# A nanobody against a bacterial secondary thiamine-phosphate synthase enzyme

How does a binder grip a surface that mixes charges, greasy side chains and exposed backbone? This site on a bacterial secondary thiamine-phosphate synthase enzyme offers all three, across a helix and its neighbouring strands and loop. Burying its polar groups costs them their water, so they need suitable partners in return. All structures and binding outcomes here are computed, not measured.

Target sequence: MPRLVGPEQSRLDTFTGSLSYASSSRGEFIDITGDVSDLVWRSGVRNGIVHVHSWHTTAAIRVNENEPLLMDDFRRMLDRLAPPGGYEHDDMERRVGVPPDEPRNGHSHCQHLLLSSSESLPVQERQLLLGPWQRVFLIELDSPRQRQVTVQVAGM

Starting nanobody: QVQLQESGGGLVQAGGSLRLSCAASGTELSKNSTGWYRQAPGKEREFVATIFYSGNIDYADSVKGRFTISRDNAKNTVYLQMNSLKPEDTAVYYCAVIEVGGTPTRYWGQGTQVTVSS

Modelled complex:
């Protein structure tokens, strides 16, 4: 077996930043690309990966084009696939420990399942590496809320 | 074409105050992540303060409670109010903005020198 003697350049630097957003409506796409890019540069990581993570089961993170008509298409698609109403999760009388203000949002959870809580993207030369049409979105799937996003950058 | 112009630097005694300004053209600062960075001789450029697009404000630990970032949207200008200055704050201060109209691109101003004497 080869003998390993103190790796000289194996250290991985990590940086974790937090962002908070007040969403305005169900189906709002909040373009967070600039904020993520700022934290990537601030991290000092030159080459690596950034992980962008929503803390919420009704707010998603995705990458797509920022074009207003396309946003309308996305909302229509999500509501076709997981429309409001008819979810077992919304039957509060059958649930245990339901908070008094629990919303009827089974569709929001199902739409979230189709999307994702997070994205991982390349960092190169201390920059978020995106194509010219790519934007990082925080997507509100439920109602106006305070949403937390973690941005974690790892690399060298 | 994005252009950033800093002003307000100079020589000040420890404990003094300065207010830096960064006027922008070719971009709207209110629609972008905008901030201040500094570079001391022989060191890498480091974060000082940011106003995120979200409206959140963040500061480096070394300046919290002493420095205040603000923005005047009508003048398209970001400011850094620096109080209780220390010799360790001596650096060239840079304004920066991230434009996201295409590939996210960071633009820098030319910098303004801040020198804090004991």

Numbering runs sequentially along each chain, without an antibody scheme. The target's helix presents Asp35, Asp38, Trp41 and Arg42, with a strand from Leu19 to Ala22 alongside. Each mutant is built on the working design, the best so far, and compared with it.

## 1. S54Q

Note on S54Q: it greatly improves predicted affinity. In CDR2, Ser54 rests against the target's Tyr21 and makes a backbone hydrogen bond to Asp35. Gln54 keeps the Tyr21 contact but bonds to the backbone of Ala22 instead, while the binder's Phe52 loses contact with Asp38. The longer amide side chain probably suits the reach to this strand. The swap enters the working design.

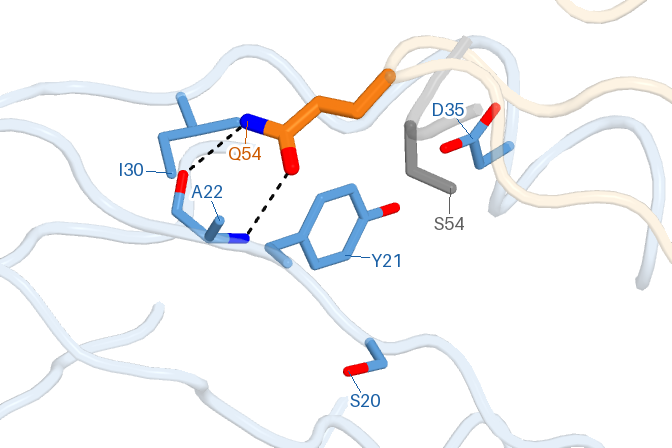
S54Q near the target's Tyr21, Ala22 and Asp35, with the old side chain gray, the new one orange and target residues blue. In every panel, a dashed line is a polar contact in that particular model; the discussion ignores those that don't recur across predictions.

## 2. N56R

It seems from the model that N56R binds about as strongly as the working design. Asn56 in CDR2 hydrogen-bonds to the backbone of the target's Ser20, whereas the longer arginine reaches that of Ser18. This looks like an even exchange along the strand, and Asn56 stays.

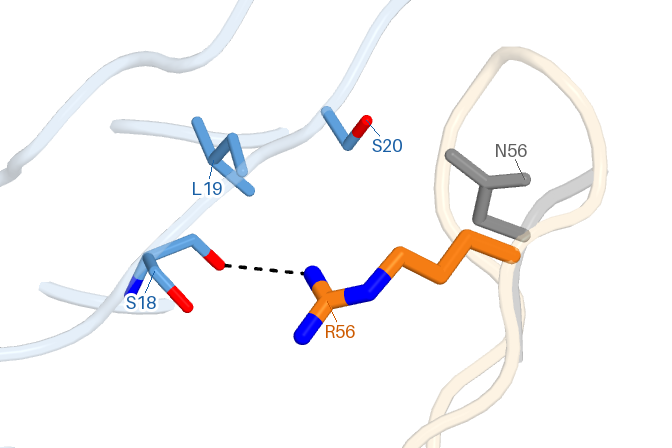
N56R beside the target's Ser18, Leu19 and Ser20.

## 3. I98V

The binder with I98V is predicted to outbind the working design. Ile98 in CDR3 lies against Gly34, Ser37 and Asp38 on the target's helix. Valine, one carbon smaller, keeps Gly34 and Asp38 but gives up Ser37. A lost contact does not itself explain a gain, though a smaller residue may seat more easily here. Val98 is carried forward.

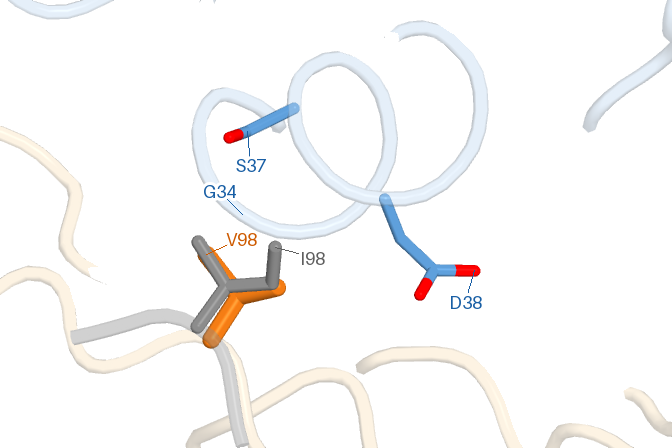
I98V against the target's Gly34, Ser37 and Asp38.

## 4. Y53S

In the Y53S mutant, modelled recognition of the target is about equal to that of the working design. Tyr53 in CDR2 leans on the target's Ile30 and bonds to Asp35 through its backbone. Serine keeps that bond and trades the ring's packing for a side-chain hydrogen bond to Asp35. The effects may cancel, and the swap is not adopted here.

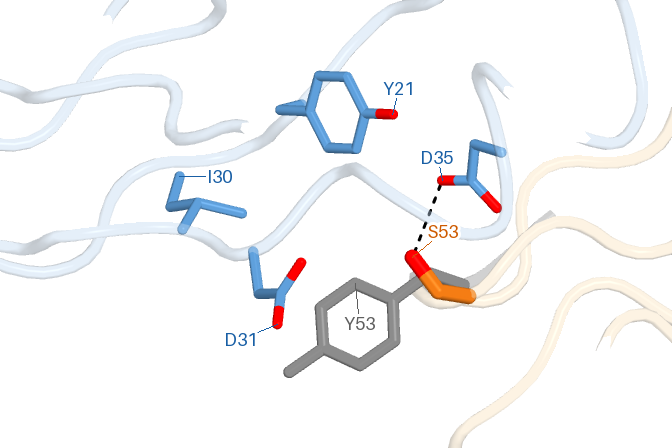
Y53S with the target's Tyr21, Ile30, Asp31 and Asp35.

## 5. S33A, Y53S and E99Q

Taken together, S33A, Y53S and E99Q are predicted to bind the target better. Ala33 in CDR1 sits against the target's Asp38, as serine did. Ser53 again trades Ile30 for a bond to Asp35, and neither Glu99 nor Gln99 in CDR3 holds a lasting target contact. The binder's Pro104 gains contact with Ser37, while its Val100 loses a backbone bond to Arg135.

Shedding a hydroxyl at the interface or a negative charge near an acidic helix could help. Y53S alone was neutral, however, and neither other swap is isolated, so the credit stays with the set. All three join the working design.

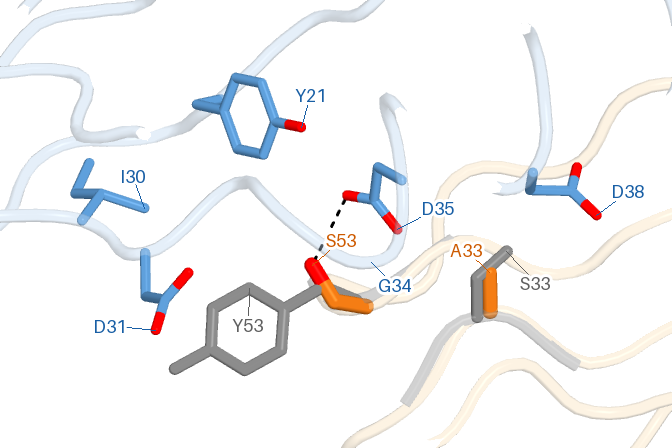
Y53S and S33A near the target's Ile30, Asp35 and Asp38.

## 6. A33K

Note on A33K: it sharply weakens predicted affinity. Ala33 lies against the target's Asp38, which might seem a natural partner for lysine, but the mutant yields no reliable bound arrangement. A space that accepts serine or alanine is probably too tight for lysine, whatever its charge. Ala33 stays.

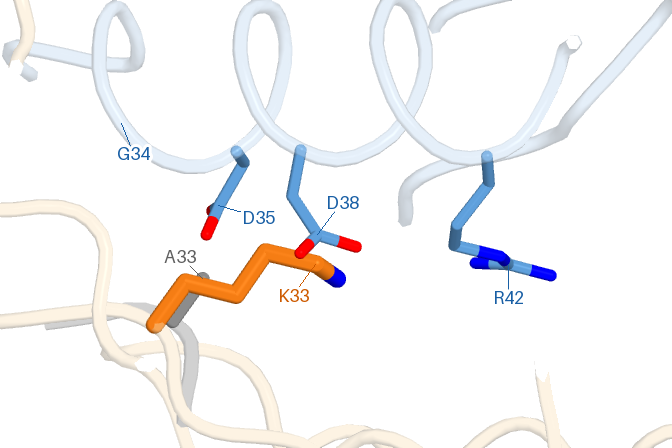
A33K with the target's Gly34, Asp35, Asp38 and Arg42.

## 7. G101V

The G101V mutant seems, by prediction, to bind about as strongly as the working design. Glycine and valine at this CDR3 position both only graze the target's Arg135, so the added bulk apparently finds little to hold. The binder's Gly102 gains a backbone bond to Arg135 without evident benefit. Gly101 is retained.

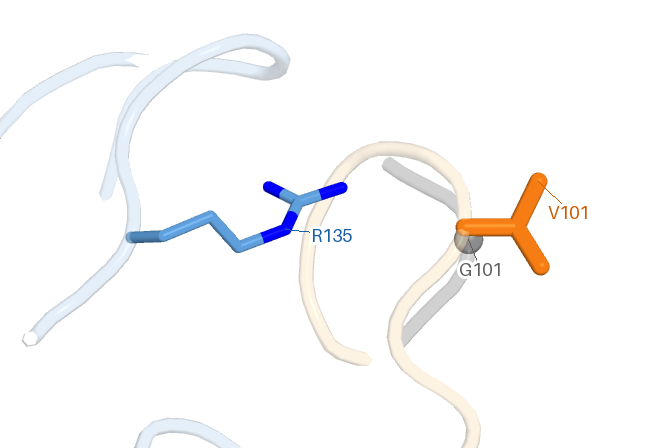
G101V beside the target's Arg135.

## 8. F52L

The binder with F52L is expected to underperform the working design. Phe52 in CDR2 spans the target's Leu19, Asp35 and Leu39, linking strand and helix. Leucine keeps only Asp35. It is hydrophobic too, but seems to lack the ring's reach to the two target leucines. Phe52 stays.

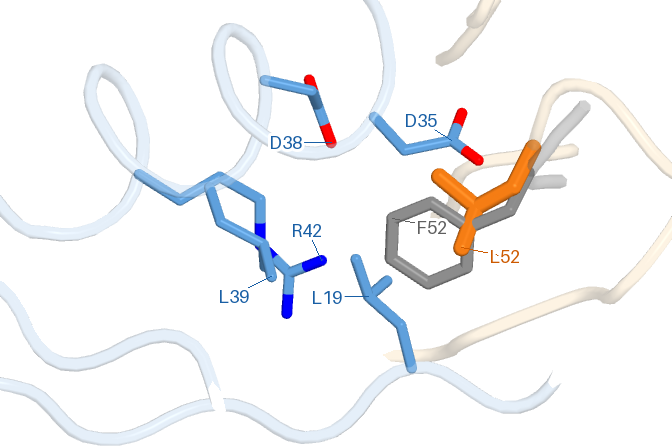
F52L among the target's Leu19, Asp35 and Leu39.

## 9. S53T

With S53T, computed recognition is about unchanged. Threonine preserves serine's backbone and side-chain bonds to the target's Asp35 and also packs against it. The extra methyl group appears to be tolerated without adding much, and Ser53 remains.

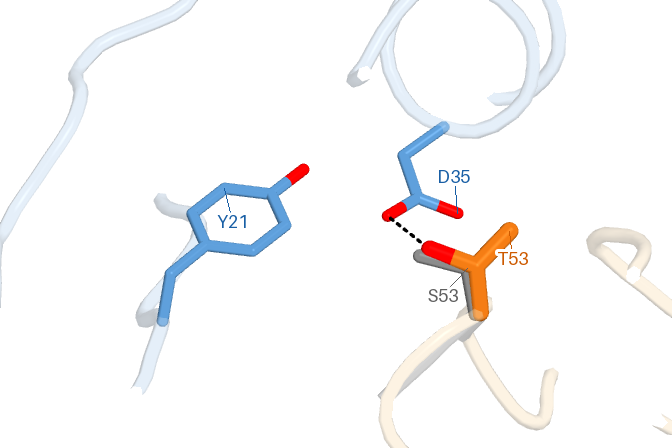
S53T near the target's Tyr21 and Asp35.

## 10. D58E, V98F and V100A

The verdict on D58E, V98F and V100A is much worse predicted binding. Glu58 in CDR2 keeps aspartate's salt bridge to the target's Arg42. Phe98 adds Ser37 to valine's helix contacts. Val100 in CDR3 rests on Thr33 and Arg135, whereas alanine merely brushes Arg135. The binder's Gly102 gains a backbone bond to Arg135, but its Pro104 leaves Thr33 and Ser37.

Crowding at 98 would fit the earlier gain from valine, and lost packing at 100 could also matter. The causes cannot be separated, and no swap is kept.

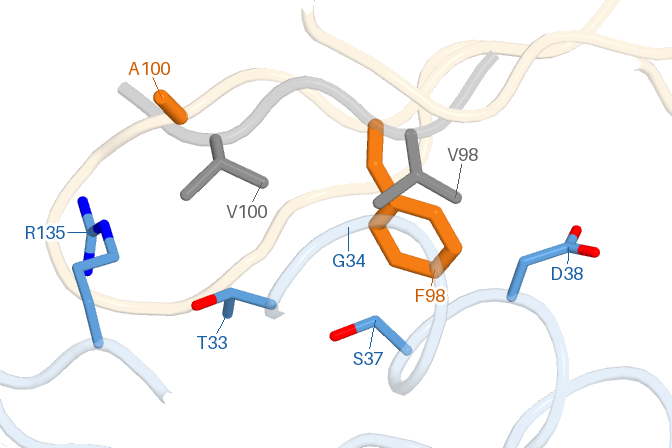
V98F and V100A near the target's Thr33, Ser37, Asp38 and Arg135.

## 11. S53T, V100I and R106Y

Note on S53T with V100I and R106Y: predicted affinity falls steeply. No dependable complex emerges, so the new contacts are unknown. In the working design, Val100 meets the target's Thr33 and Arg135, while Arg106 in CDR3 pairs with Asp38 and lies against Trp41. Tyrosine cannot form that salt bridge, and isoleucine may crowd position 100. Since S53T alone was neutral, suspicion falls on these two, separately or together. The set is dropped.

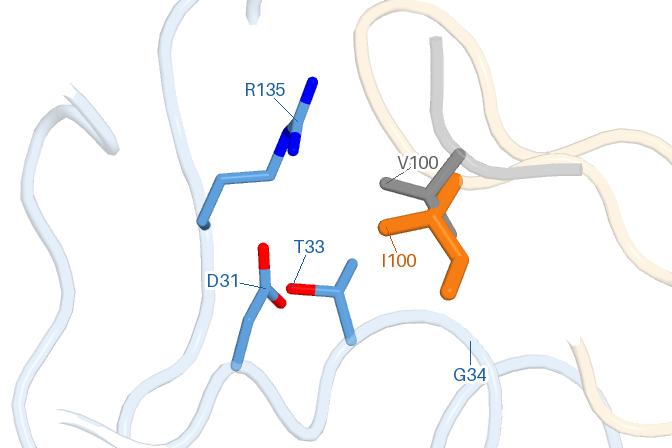
V100I laid onto the working design's pose, near the target's Thr33, Gly34 and Arg135.

## 12. S53L

It seems that S53L binds about as strongly as the working design in the model. Leucine loses serine's side-chain bond to the target's Asp35 but keeps the backbone one, and the binder's Pro104 slips off Ser37. Tyrosine, serine, threonine and leucine all share that backbone bond, which may explain the position's tolerance. Ser53 stays.

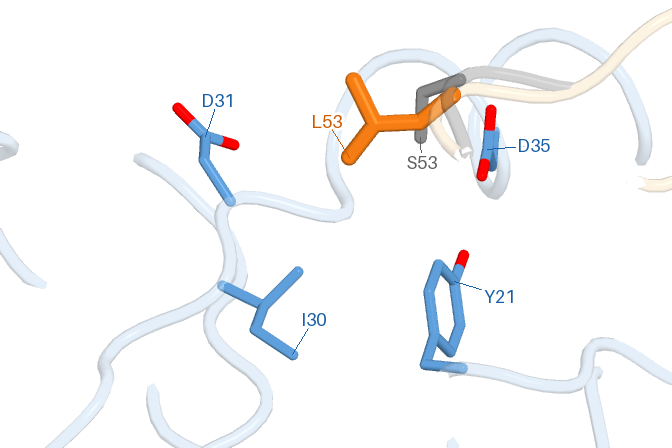
S53L with the target's Tyr21, Ile30, Asp31 and Asp35.

## 13. N56I

The binder with N56I is predicted to fall short of the working design. Isoleucine exchanges asparagine's bond to the backbone of the target's Ser20 for packing on Leu19 and Tyr21. The binder's Phe52 regains Asp38, and its Pro104 loses Ser37. Arginine kept a bond to this strand and held level, so a polar partner seems worth more here than hydrophobic contact. Asn56 is retained.

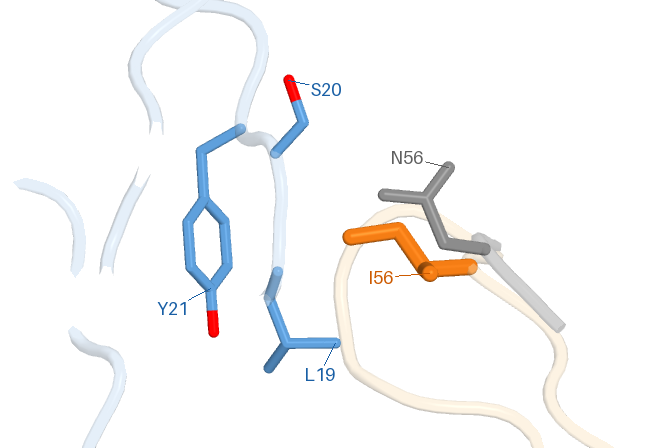
N56I along the target's Leu19, Ser20 and Tyr21.

## 14. S53R, Q54S and N56S

In the mutant carrying S53R, Q54S and N56S, predicted recognition is far poorer. Arg53 keeps its backbone bond to the target's Asp35, but its side chain bonds to the backbone of Asp31. Ser54 still meets Tyr21 and bonds to the Ser20 backbone in place of Ala22. Ser56 scarcely reaches Ser20, and the binder's Pro104 loses Thr33 and Ser37.

Undoing the favourable S54Q swap is a plausible cause, though the other two may contribute. None is carried forward.

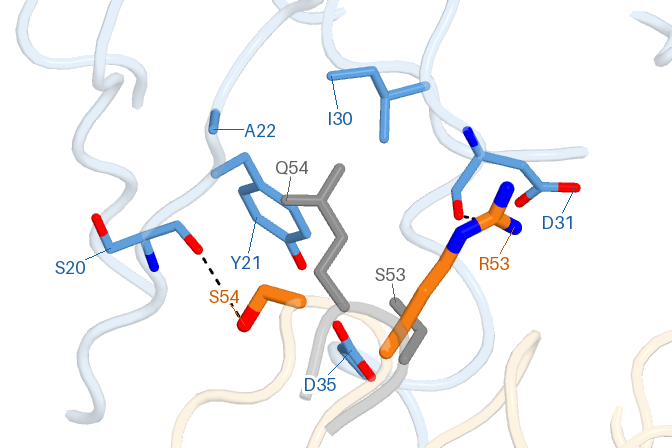
Q54S and S53R near the target's Ser20, Ala22, Asp31 and Asp35.

## 15. G102P, T103G and P104V

As for G102P, T103G and P104V together, expected binding is about the same. In CDR3, Pro102 only skims the target's Pro132, much as glycine did. Gly103 replaces threonine's faint loop contacts with a backbone-to-backbone bond to Pro132. Val104 has only a light hold on Thr33, Ser37 and Leu130, where proline packed. The new bond may offset the looser fit. The working design is unchanged.

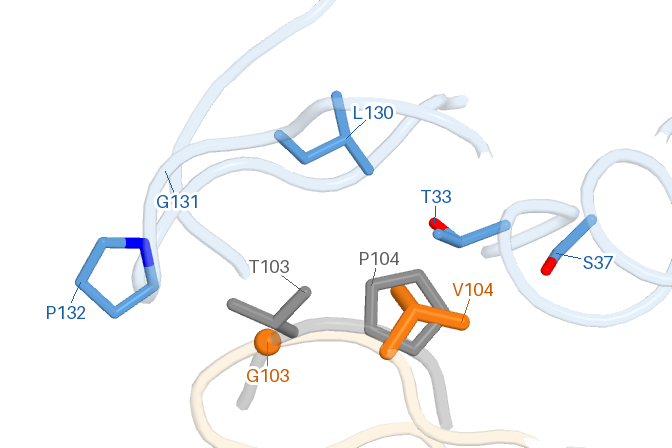
P104V and T103G near the target's Thr33, Ser37, Leu130 and Pro132.

## 16. G101T, G102W and P104W

Note on G101T, G102W and P104W: together they greatly weaken predicted affinity. Thr101 and Trp102 form backbone bonds to the target's Arg135, which the glycines only brushed, and Trp102 lies against Trp133. Trp104 keeps Ser37 and Leu130, loses Thr33, and reaches Gln127 and Leu128. These richer contacts do not explain the loss, although replacing glycines and proline with bulkier residues may strain the loop. The set is not kept.

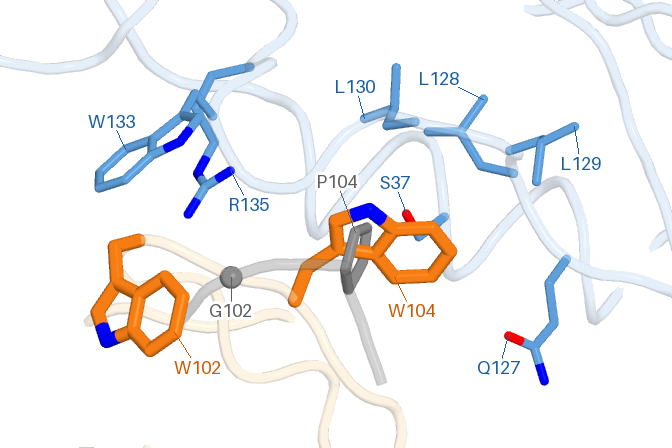
P104W and G102W near the target's Ser37, Leu130, Trp133 and Arg135.

## The resulting design

The best design comes from mutant 5. It carries S33A, Y53S, S54Q, I98V and E99Q, and is predicted to bind far better than the starting nanobody, with a confidently modelled interface.

Final sequence: QVQLQESGGGLVQAGGSLRLSCAASGTELSKNATGWYRQAPGKEREFVATIFSQGNIDYADSVKGRFTISRDNAKNTVYLQMNSLKPEDTAVYYCAVVQVGGTPTRYWGQGTQVTVSS

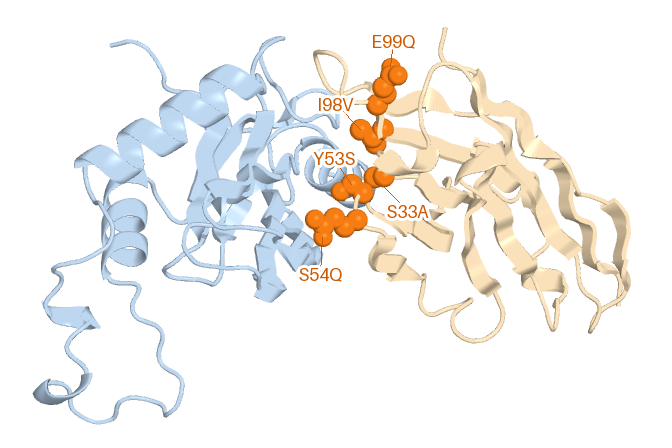
The whole final complex, with the target pale blue, the binder pale orange and side chains that differ from the start as orange spheres.

## What this target wants

Along the target's strand, the predictions favor polar side chains that reach its backbone: binder Gln54 for Ala22 and Asn56 for Ser20. Beside them, they favor an aromatic ring at 52 to span Leu19 and Leu39. Position 53 accepts varied side chains while its backbone holds Asp35.

Against the helix, they favor compact residues, with alanine at 33 and valine at 98. Binder Val100 and Pro104 add packing around Thr33, while Asp58 and Arg106 pair with the target's Arg42 and Asp38, though none of these four is tested alone. Framework Tyr37 and Trp108 cover the target's Trp41, and Phe47 meets Arg42; all three remain untested.

The predictions argue against lysine at 33, leucine at 52, isoleucine at 56 and, less certainly, bulky aromatics added to CDR3. Extra contacts alone are a poor guide at this site, where side-chain size and well-placed polar partners appear to matter more.